Nanobody variants against UPF0102 protein A3D03_05255

The target is UPF0102 protein A3D03_05255 from the Microgenomates group, modelled with this sequence: MKSKNNLLLGRLGEKEAEKYLSSKNYKIIARNFRTRNGEIDIVAQESNILVFVEVKTRRNNKFGLPEEAITPWKIRALIRAAQYFLLTKNKLSSSYRIDVVSIKLDENDKPEQIKLYKNITL

The starting nanobody, numbered sequentially along the chain: EVQLVESGGGLVQPGGSLTLSCAASGSGFSFYTMAWYRQAPGKKRELVAGIFSDGITYYMDSVKGRFTISRDNAKNSVYLQMNSLRAEDTAVYYCAALRLLRTLRPKSYWGQGTLVTVSS

A model of the two together, with the target as the first chain:
Amino acid sequence: MKSKNNLLLGRLGEKEAEKYLSSKNYKIIARNFRTRNGEIDIVAQESNILVFVEVKTRRNNKFGLPEEAITPWKIRALIRAAQYFLLTKNKLSSSYRIDVVSIKLDENDKPEQIKLYKNITL
Amino acid sequence: EVQLVESGGGLVQPGGSLTLSCAASGSGFSFYTMAWYRQAPGKKRELVAGIFSDGITYYMDSVKGRFTISRDNAKNSVYLQMNSLRAEDTAVYYCAALRLLRTLRPKSYWGQGTLVTVSS
Repeated sequence: MKSKNNLLLGRLGEKEAEKYLSSKNYKIIARNFRTRNGEIDIVAQESNILVFVEVKTRRNNKFGLPEEAITPWKIRALIRAAQYFLLTKNKLSSSYRIDVVSIKLDENDKPEQIKLYKNITL
Repeated sequence: EVQLVESGGGLVQPGGSLTLSCAASGSGFSFYTMAWYRQAPGKKRELVAGIFSDGITYYMDSVKGRFTISRDNAKNSVYLQMNSLRAEDTAVYYCAALRLLRTLRPKSYWGQGTLVTVSS
């Protein structure tokens, strides 16, 4: 029961994140880029920078907790997945960063709050 | 800054084996992800295999099961063991180093390449 609802929540969040990022002039390049050691929810480009995006979606009443969503272990996995993308796409000299989009949905699955945290590996 | 020198290329018959070596000079080798690429005549350079700084490896499907990448941080070296070689493995093989820094620009370096020819 819980895993089905979490999958739907994640899909809704990713769709809302794409809309939000597009409105911020990010160009979406890839979705759900999977590796053995991690997945990148969205790969995008802002100007000349490759952006690897982690999407965090929730329904609770708390806001603005991106640090709760990103453990050091998760950051390591995101960096490995980003390295794999750069290596397999022959983009070794590309500028990059990792962003987080935090989305709170209301009880009707509409976005209530969206926060973008740029360059979280700094 | 890292300089990379490949060695071990040569002529080998189909089904044969060859070990490529990549010696790194400079500091910080243990922090780099290392990879082997290859470029056949008239083709784009393509990834073959890689090894993260923590030793986790990955392989492209075309070489999985036949090639093994390894590293020796004490010797600042990375190796590619190539077994069951085929004519389509003929290429110039390049060693590459990549480090994602906290800045927006990764550090990356390339070797000069070593030729592997597989022909009967």

All structures and outcomes here come from comparing computed predictions, and none is measured.

Trial 1. Changing binder arginine 105 to asparagine lowers predicted affinity relative to the starting design, our first reference. This CDR3 arginine only grazes target Ser95, yet the variant cannot be placed reliably on the target. So light a contact does not explain the loss.

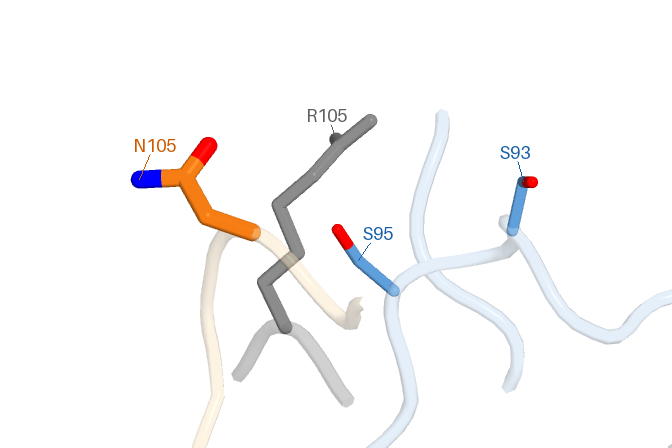
Arginine 105 to asparagine, with the old side chain in gray, the new one in orange, and target Ser93 and Ser95 in blue. These views use one predicted model apiece and draw its polar contacts as dashes; only those that persist from model to model count as bonds in the text.

Trial 2. Were the binder to change aspartate 54 to threonine, the predicted result would be a large loss of binding. In CDR2, Asp54 forms salt bridges with target Arg76 and Arg80. Threonine has no charge to offer them, which probably explains why no convincing complex emerges.

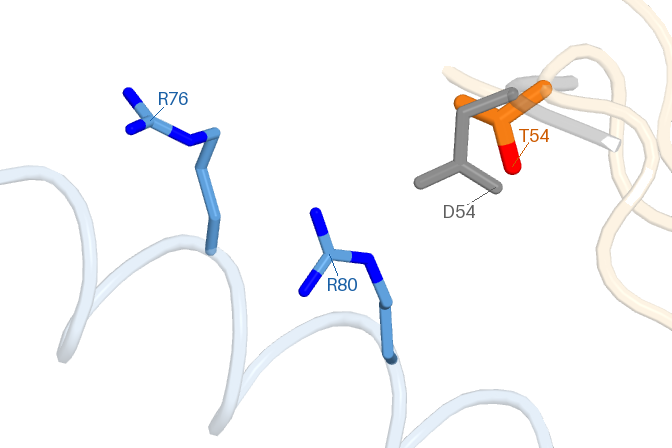
Aspartate 54 to threonine, beside target Arg76 and Arg80.

Trial 3. Modelled binding after changing tyrosine 58 to arginine deteriorates sharply. The CDR2 tyrosine rests against Tyr84 and Leu87 on a target helix, whereas the variant has no dependable binding mode. A flexible, charged side chain seems a poor match for that largely hydrophobic patch.

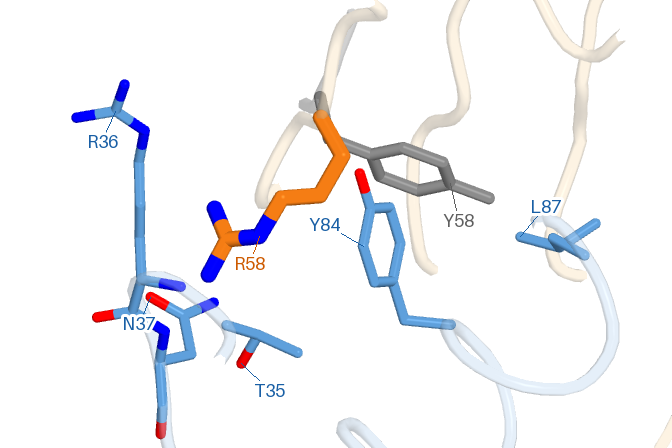
Tyrosine 58 to arginine, with target Thr35, Arg36, Asn37, Tyr84 and Leu87.

Trial 4. The predicted interaction between the target and the threonine 103 to glycine variant is essentially unaffected. This CDR3 threonine merely brushes target Tyr96 and glycine makes no lasting contact, so the side chain appears dispensable. The reference keeps threonine.

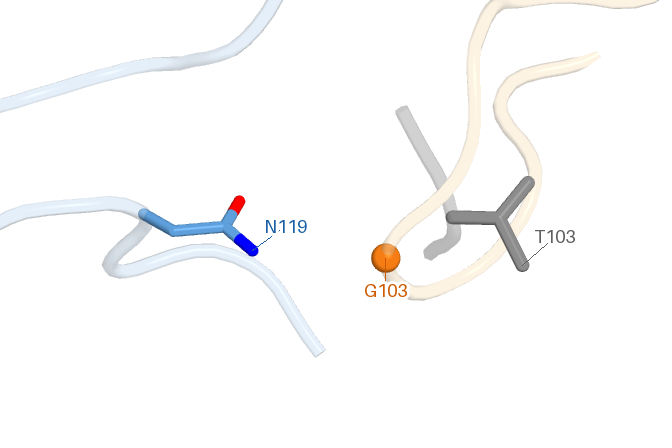
Threonine 103 to glycine, near target Asn119.

Trial 5. For phenylalanine 52 to histidine, predicted affinity falls far below the reference. Phe52 in CDR2 lies against target Arg80 and Gln83, and with histidine the binder's placement becomes uncertain. The smaller, more polar ring may cover the aliphatic parts of those side chains less well.

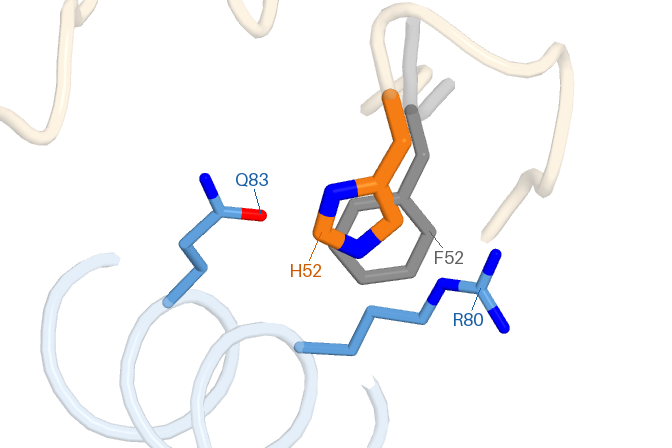
Phenylalanine 52 to histidine, with target Arg80 and Gln83.

Trial 6. Were the binder to take on both aspartate 54 to asparagine and serine 108 to threonine, much weaker binding would be expected. Asp54 pairs with target Arg76 and Arg80, and Ser108 in CDR3 touches target Leu92; the variant yields no trustworthy arrangement. Losing the charge is a plausible cause, as in trial 2, but the two substitutions are not separated.

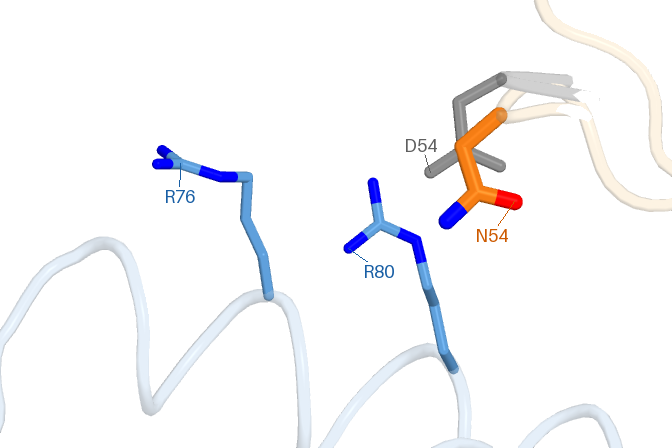
Aspartate 54 to asparagine, facing target Arg76 and Arg80.

Trial 7. Predicted binding after changing proline 106 to isoleucine improves. The CDR3 proline contacts only target Tyr96, while isoleucine also reaches Leu86, Ser94 and Ser95 and makes a main-chain hydrogen bond with Ser94. Proline lacks a backbone NH, so the gain may reflect both a new donor and broader packing. Binder Leu104 also gains packing against target Tyr96, although framework contacts with target Thr88 and Leu92 drop away. This variant becomes the reference.

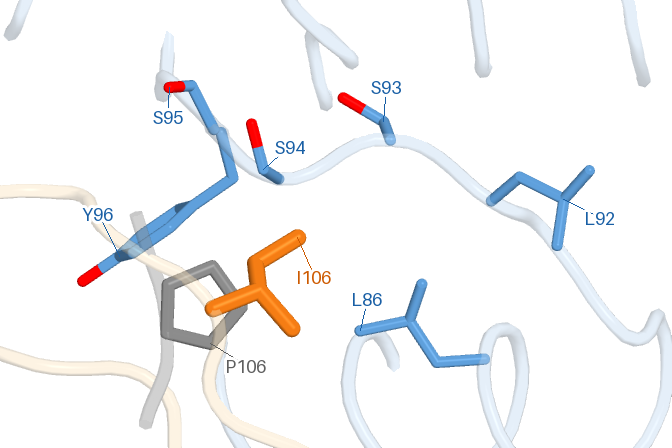
Proline 106 to isoleucine, with target Leu86 and Leu92 through Tyr96.

Trial 8. With tyrosine 58 to serine and leucine 104 to glycine together, the modelled interaction benefits. Ser58 still touches target Tyr84, which now meets binder Phe52 instead of Met60. In CDR3, Gly104 gives up packing against target Tyr96 but keeps the hydrogen bond between their backbones. Glycine might let the loop settle more easily, though neither substitution can be credited alone. Both enter the reference.

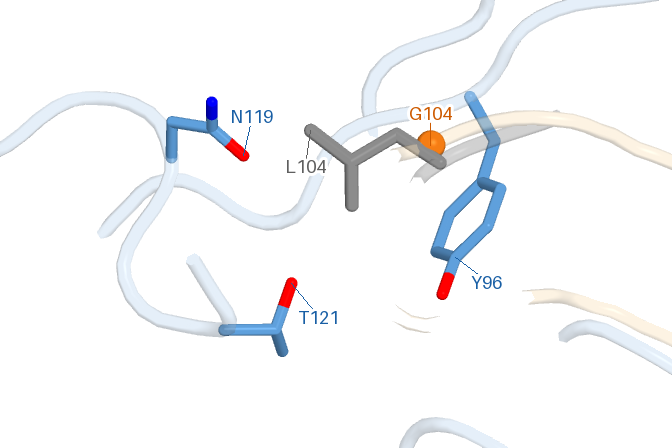
Leucine 104 to glycine, with target Tyr96, Asn119 and Thr121.

Trial 9. Changing isoleucine 106 to leucine leaves computed affinity greatly diminished. Leucine keeps most of the packing, trading target Ser95 for Leu92, but loses the backbone hydrogen bond to target Ser94. Added contacts from binder Ile56 and Leu98 do not compensate. Isoleucine branches at the beta carbon, which may favor the extended backbone needed for that bond.

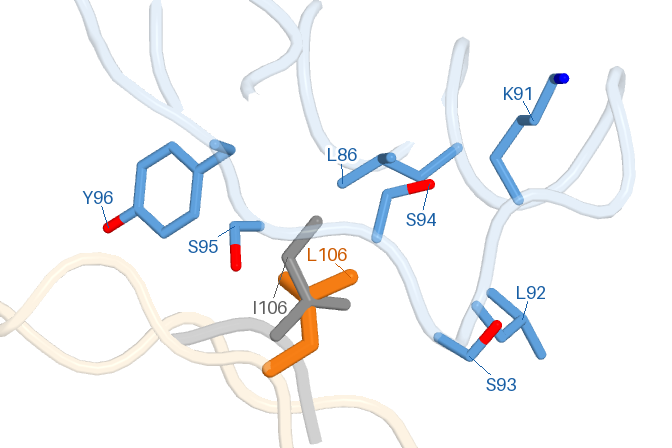
Isoleucine 106 to leucine, with target Leu86 and Lys91 through Tyr96.

Trial 10. Were the binder to adopt phenylalanine 52 to tryptophan and arginine 102 to threonine, predicted binding would hardly change. Tryptophan keeps the contacts with target Arg80, Gln83 and Tyr84, adds Leu87, and hydrogen bonds to Gln83. Position 102 in CDR3 only skims the target with either residue. The larger ring appears to fit, although opposing effects could be cancelling. Neither substitution is kept.

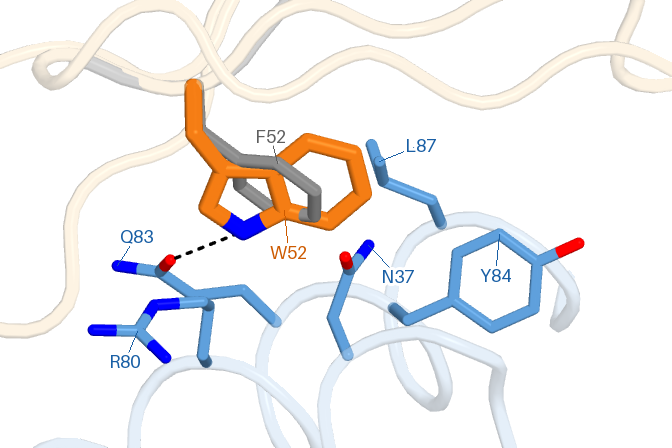
Phenylalanine 52 to tryptophan, among target Asn37, Arg80, Gln83, Tyr84 and Leu87.

Trial 11. Expected binding after changing glycine 104 to leucine and isoleucine 106 to proline deteriorates severely. The reference residues bond to the backbones of target Tyr96 and Ser94, respectively, and the variant has no well-defined position on the target. It amounts to the starting design with only Ser58 added, which hints that serine was not the helpful part of trial 8.

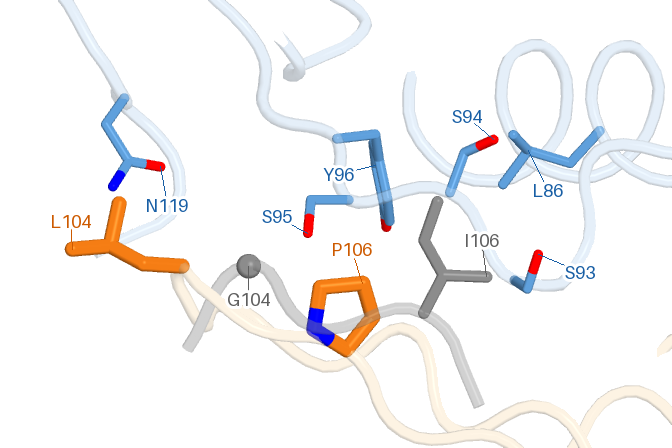
Isoleucine 106 to proline and glycine 104 to leucine, with target Leu86, Ser93 through Tyr96, and Asn119.

Trial 12. The predicted interaction between the target and the serine 58 to phenylalanine variant benefits. Serine reaches only target Tyr84, while phenylalanine spans Tyr84 and Leu87. Nearby, binder Phe52 trades target Tyr84 for Asn37. An aromatic ring probably covers this hydrophobic patch better, consistent with arginine's poor showing. Phe58 joins the reference.

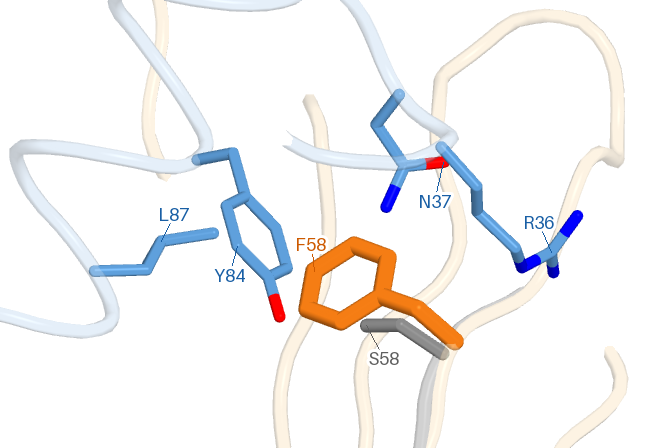
Serine 58 to phenylalanine, with target Arg36, Asn37, Tyr84 and Leu87.

Trial 13. For phenylalanine 52 to glutamate plus phenylalanine 58 to serine, predicted affinity drops steeply. Together the rings cover target Asn37, Arg80, Gln83, Tyr84 and Leu87, and without them no reliable complex is found. Serine is already the weaker option at 58, so glutamate's share is unclear, but an acid near target Arg80 evidently does not rescue the pair.

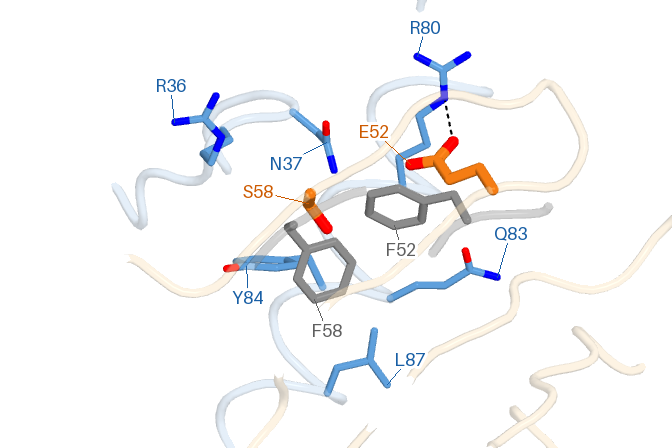
Phenylalanine 52 to glutamate and phenylalanine 58 to serine, with target Arg36, Asn37, Arg80, Gln83, Tyr84 and Leu87.

Trial 14. Were the binder to change methionine 34 to leucine, about the same binding would be expected. Neither residue at this CDR1 position makes a persistent target contact, and one hydrophobic side chain presumably stands in for the other within the fold. Methionine stays.

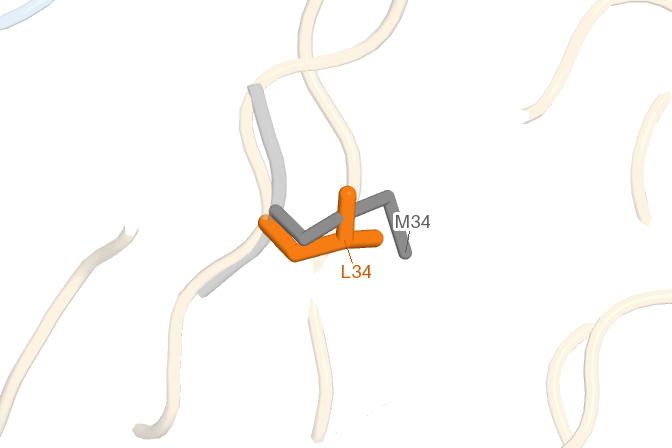
Methionine 34 to leucine, with no target residue close enough to show.

Trial 15. Computed binding after changing arginine 102 to tyrosine remains comparable. The hydrogen bond from the binder's backbone to target Thr121 survives, while arginine's bond to the Thr121 backbone gives way to packing against target Ile79. This looks like an even trade, and the reference is unchanged.

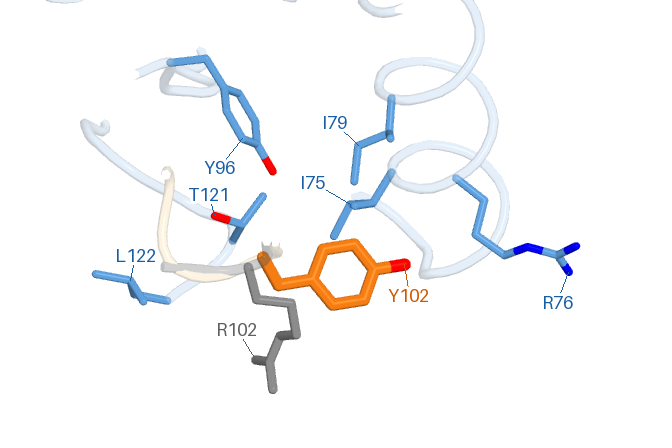
Arginine 102 to tyrosine, with target Ile75, Arg76, Ile79, Tyr96, Thr121 and Leu122.

Trial 16. With phenylalanine 52 to asparagine and leucine 100 to valine, the predicted interaction suffers badly. Asn52 retains only a faint contact with target Arg80. In CDR3, Val100 still meets target Gln83 and Tyr96 but no longer reaches Ile79 or Leu86. The hydrogen bonds from binder Thr33 to target Gln83 and from binder Ile106 to target Ser94 also disappear, while contacts form at target Leu92. Either smaller side chain could be loosening the fit.

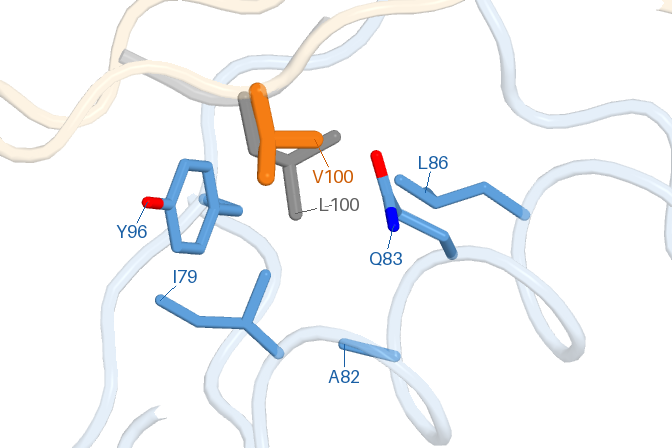
Leucine 100 to valine, among target Ile79, Ala82, Gln83, Leu86 and Tyr96.

Trial 17. For isoleucine 106 to threonine, predicted affinity stays near the reference. Threonine loses isoleucine's packing but hydrogen bonds to the backbone of target Leu92 and Ser94, and binder Leu98, Ser108 and Trp110 pick up contacts with that leucine. Threonine is also beta-branched, so the contrast with trial 9 suggests that shape and hydrogen bonding matter more here than hydrophobicity alone. Isoleucine is retained.

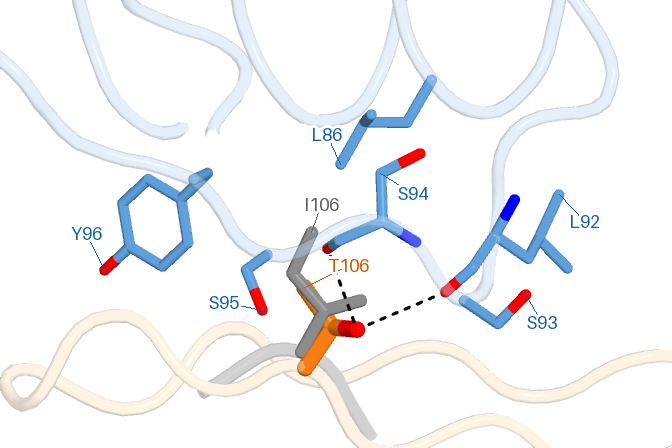
Isoleucine 106 to threonine, with target Leu86 and Leu92 through Tyr96.

Trial 18. Were the binder to take on leucine 100 to threonine and isoleucine 106 to proline, the predicted result would be a loss of binding. Thr100 keeps only target Gln83, and Pro106 keeps only target Tyr96, losing the bond to Ser94. New contacts elsewhere, including a hydrogen bond from binder Thr103 to target Asn119, do not make up the difference. Given trial 7, proline probably contributes, but threonine's effect is not isolated.

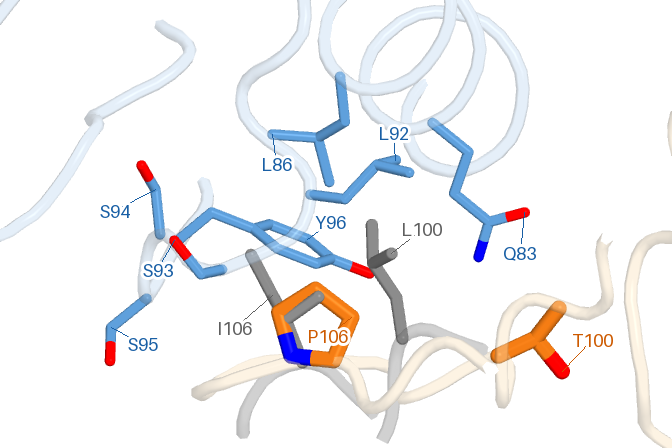
Isoleucine 106 to proline and leucine 100 to threonine, with target Gln83, Leu86 and Leu92 through Tyr96.

The best design overall is the reference from trial 12, which is predicted to bind far better than the start. Its net substitutions are tyrosine 58 to phenylalanine, leucine 104 to glycine and proline 106 to isoleucine.

Its sequence is: EVQLVESGGGLVQPGGSLTLSCAASGSGFSFYTMAWYRQAPGKKRELVAGIFSDGITFYMDSVKGRFTISRDNAKNSVYLQMNSLRAEDTAVYYCAALRLLRTGRIKSYWGQGTLVTVSS

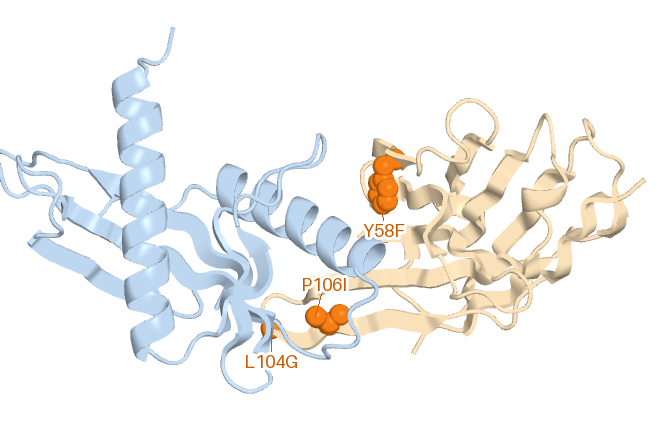
The whole final complex, with the target in pale blue, the binder in pale orange, and side chains that differ from the start as orange spheres.

The predictions favor a binder that covers the target helix from Ile79 to Thr88 with aromatic and aliphatic side chains. In CDR2, that means a large ring at 52, aspartate at 54 to pair with target Arg80, and phenylalanine at 58 over target Tyr84 and Leu87, although it is never compared directly with tyrosine. Binder Leu98 and Leu100 pack along the same helix. Binder Thr33, Tyr37 and Leu47 add contacts there but, like Leu98, are never varied.

Along target Ser93 to Tyr96, the predictions favor a CDR3 that can form backbone hydrogen bonds, through binder Leu101 and Gly104 to Tyr96 and through position 106 to Ser94. A beta-branched residue suits 106, with isoleucine and threonine faring similarly. Binder positions 34, 102 and 103 tolerate the substitutions tried.

The changes to avoid, on these predictions, are removing the charge at binder position 54, putting a smaller polar residue at 52, and using arginine at 58, asparagine at 105, or proline or leucine at 106. Shortening Leu100 also looks risky, though it is only tested alongside other substitutions.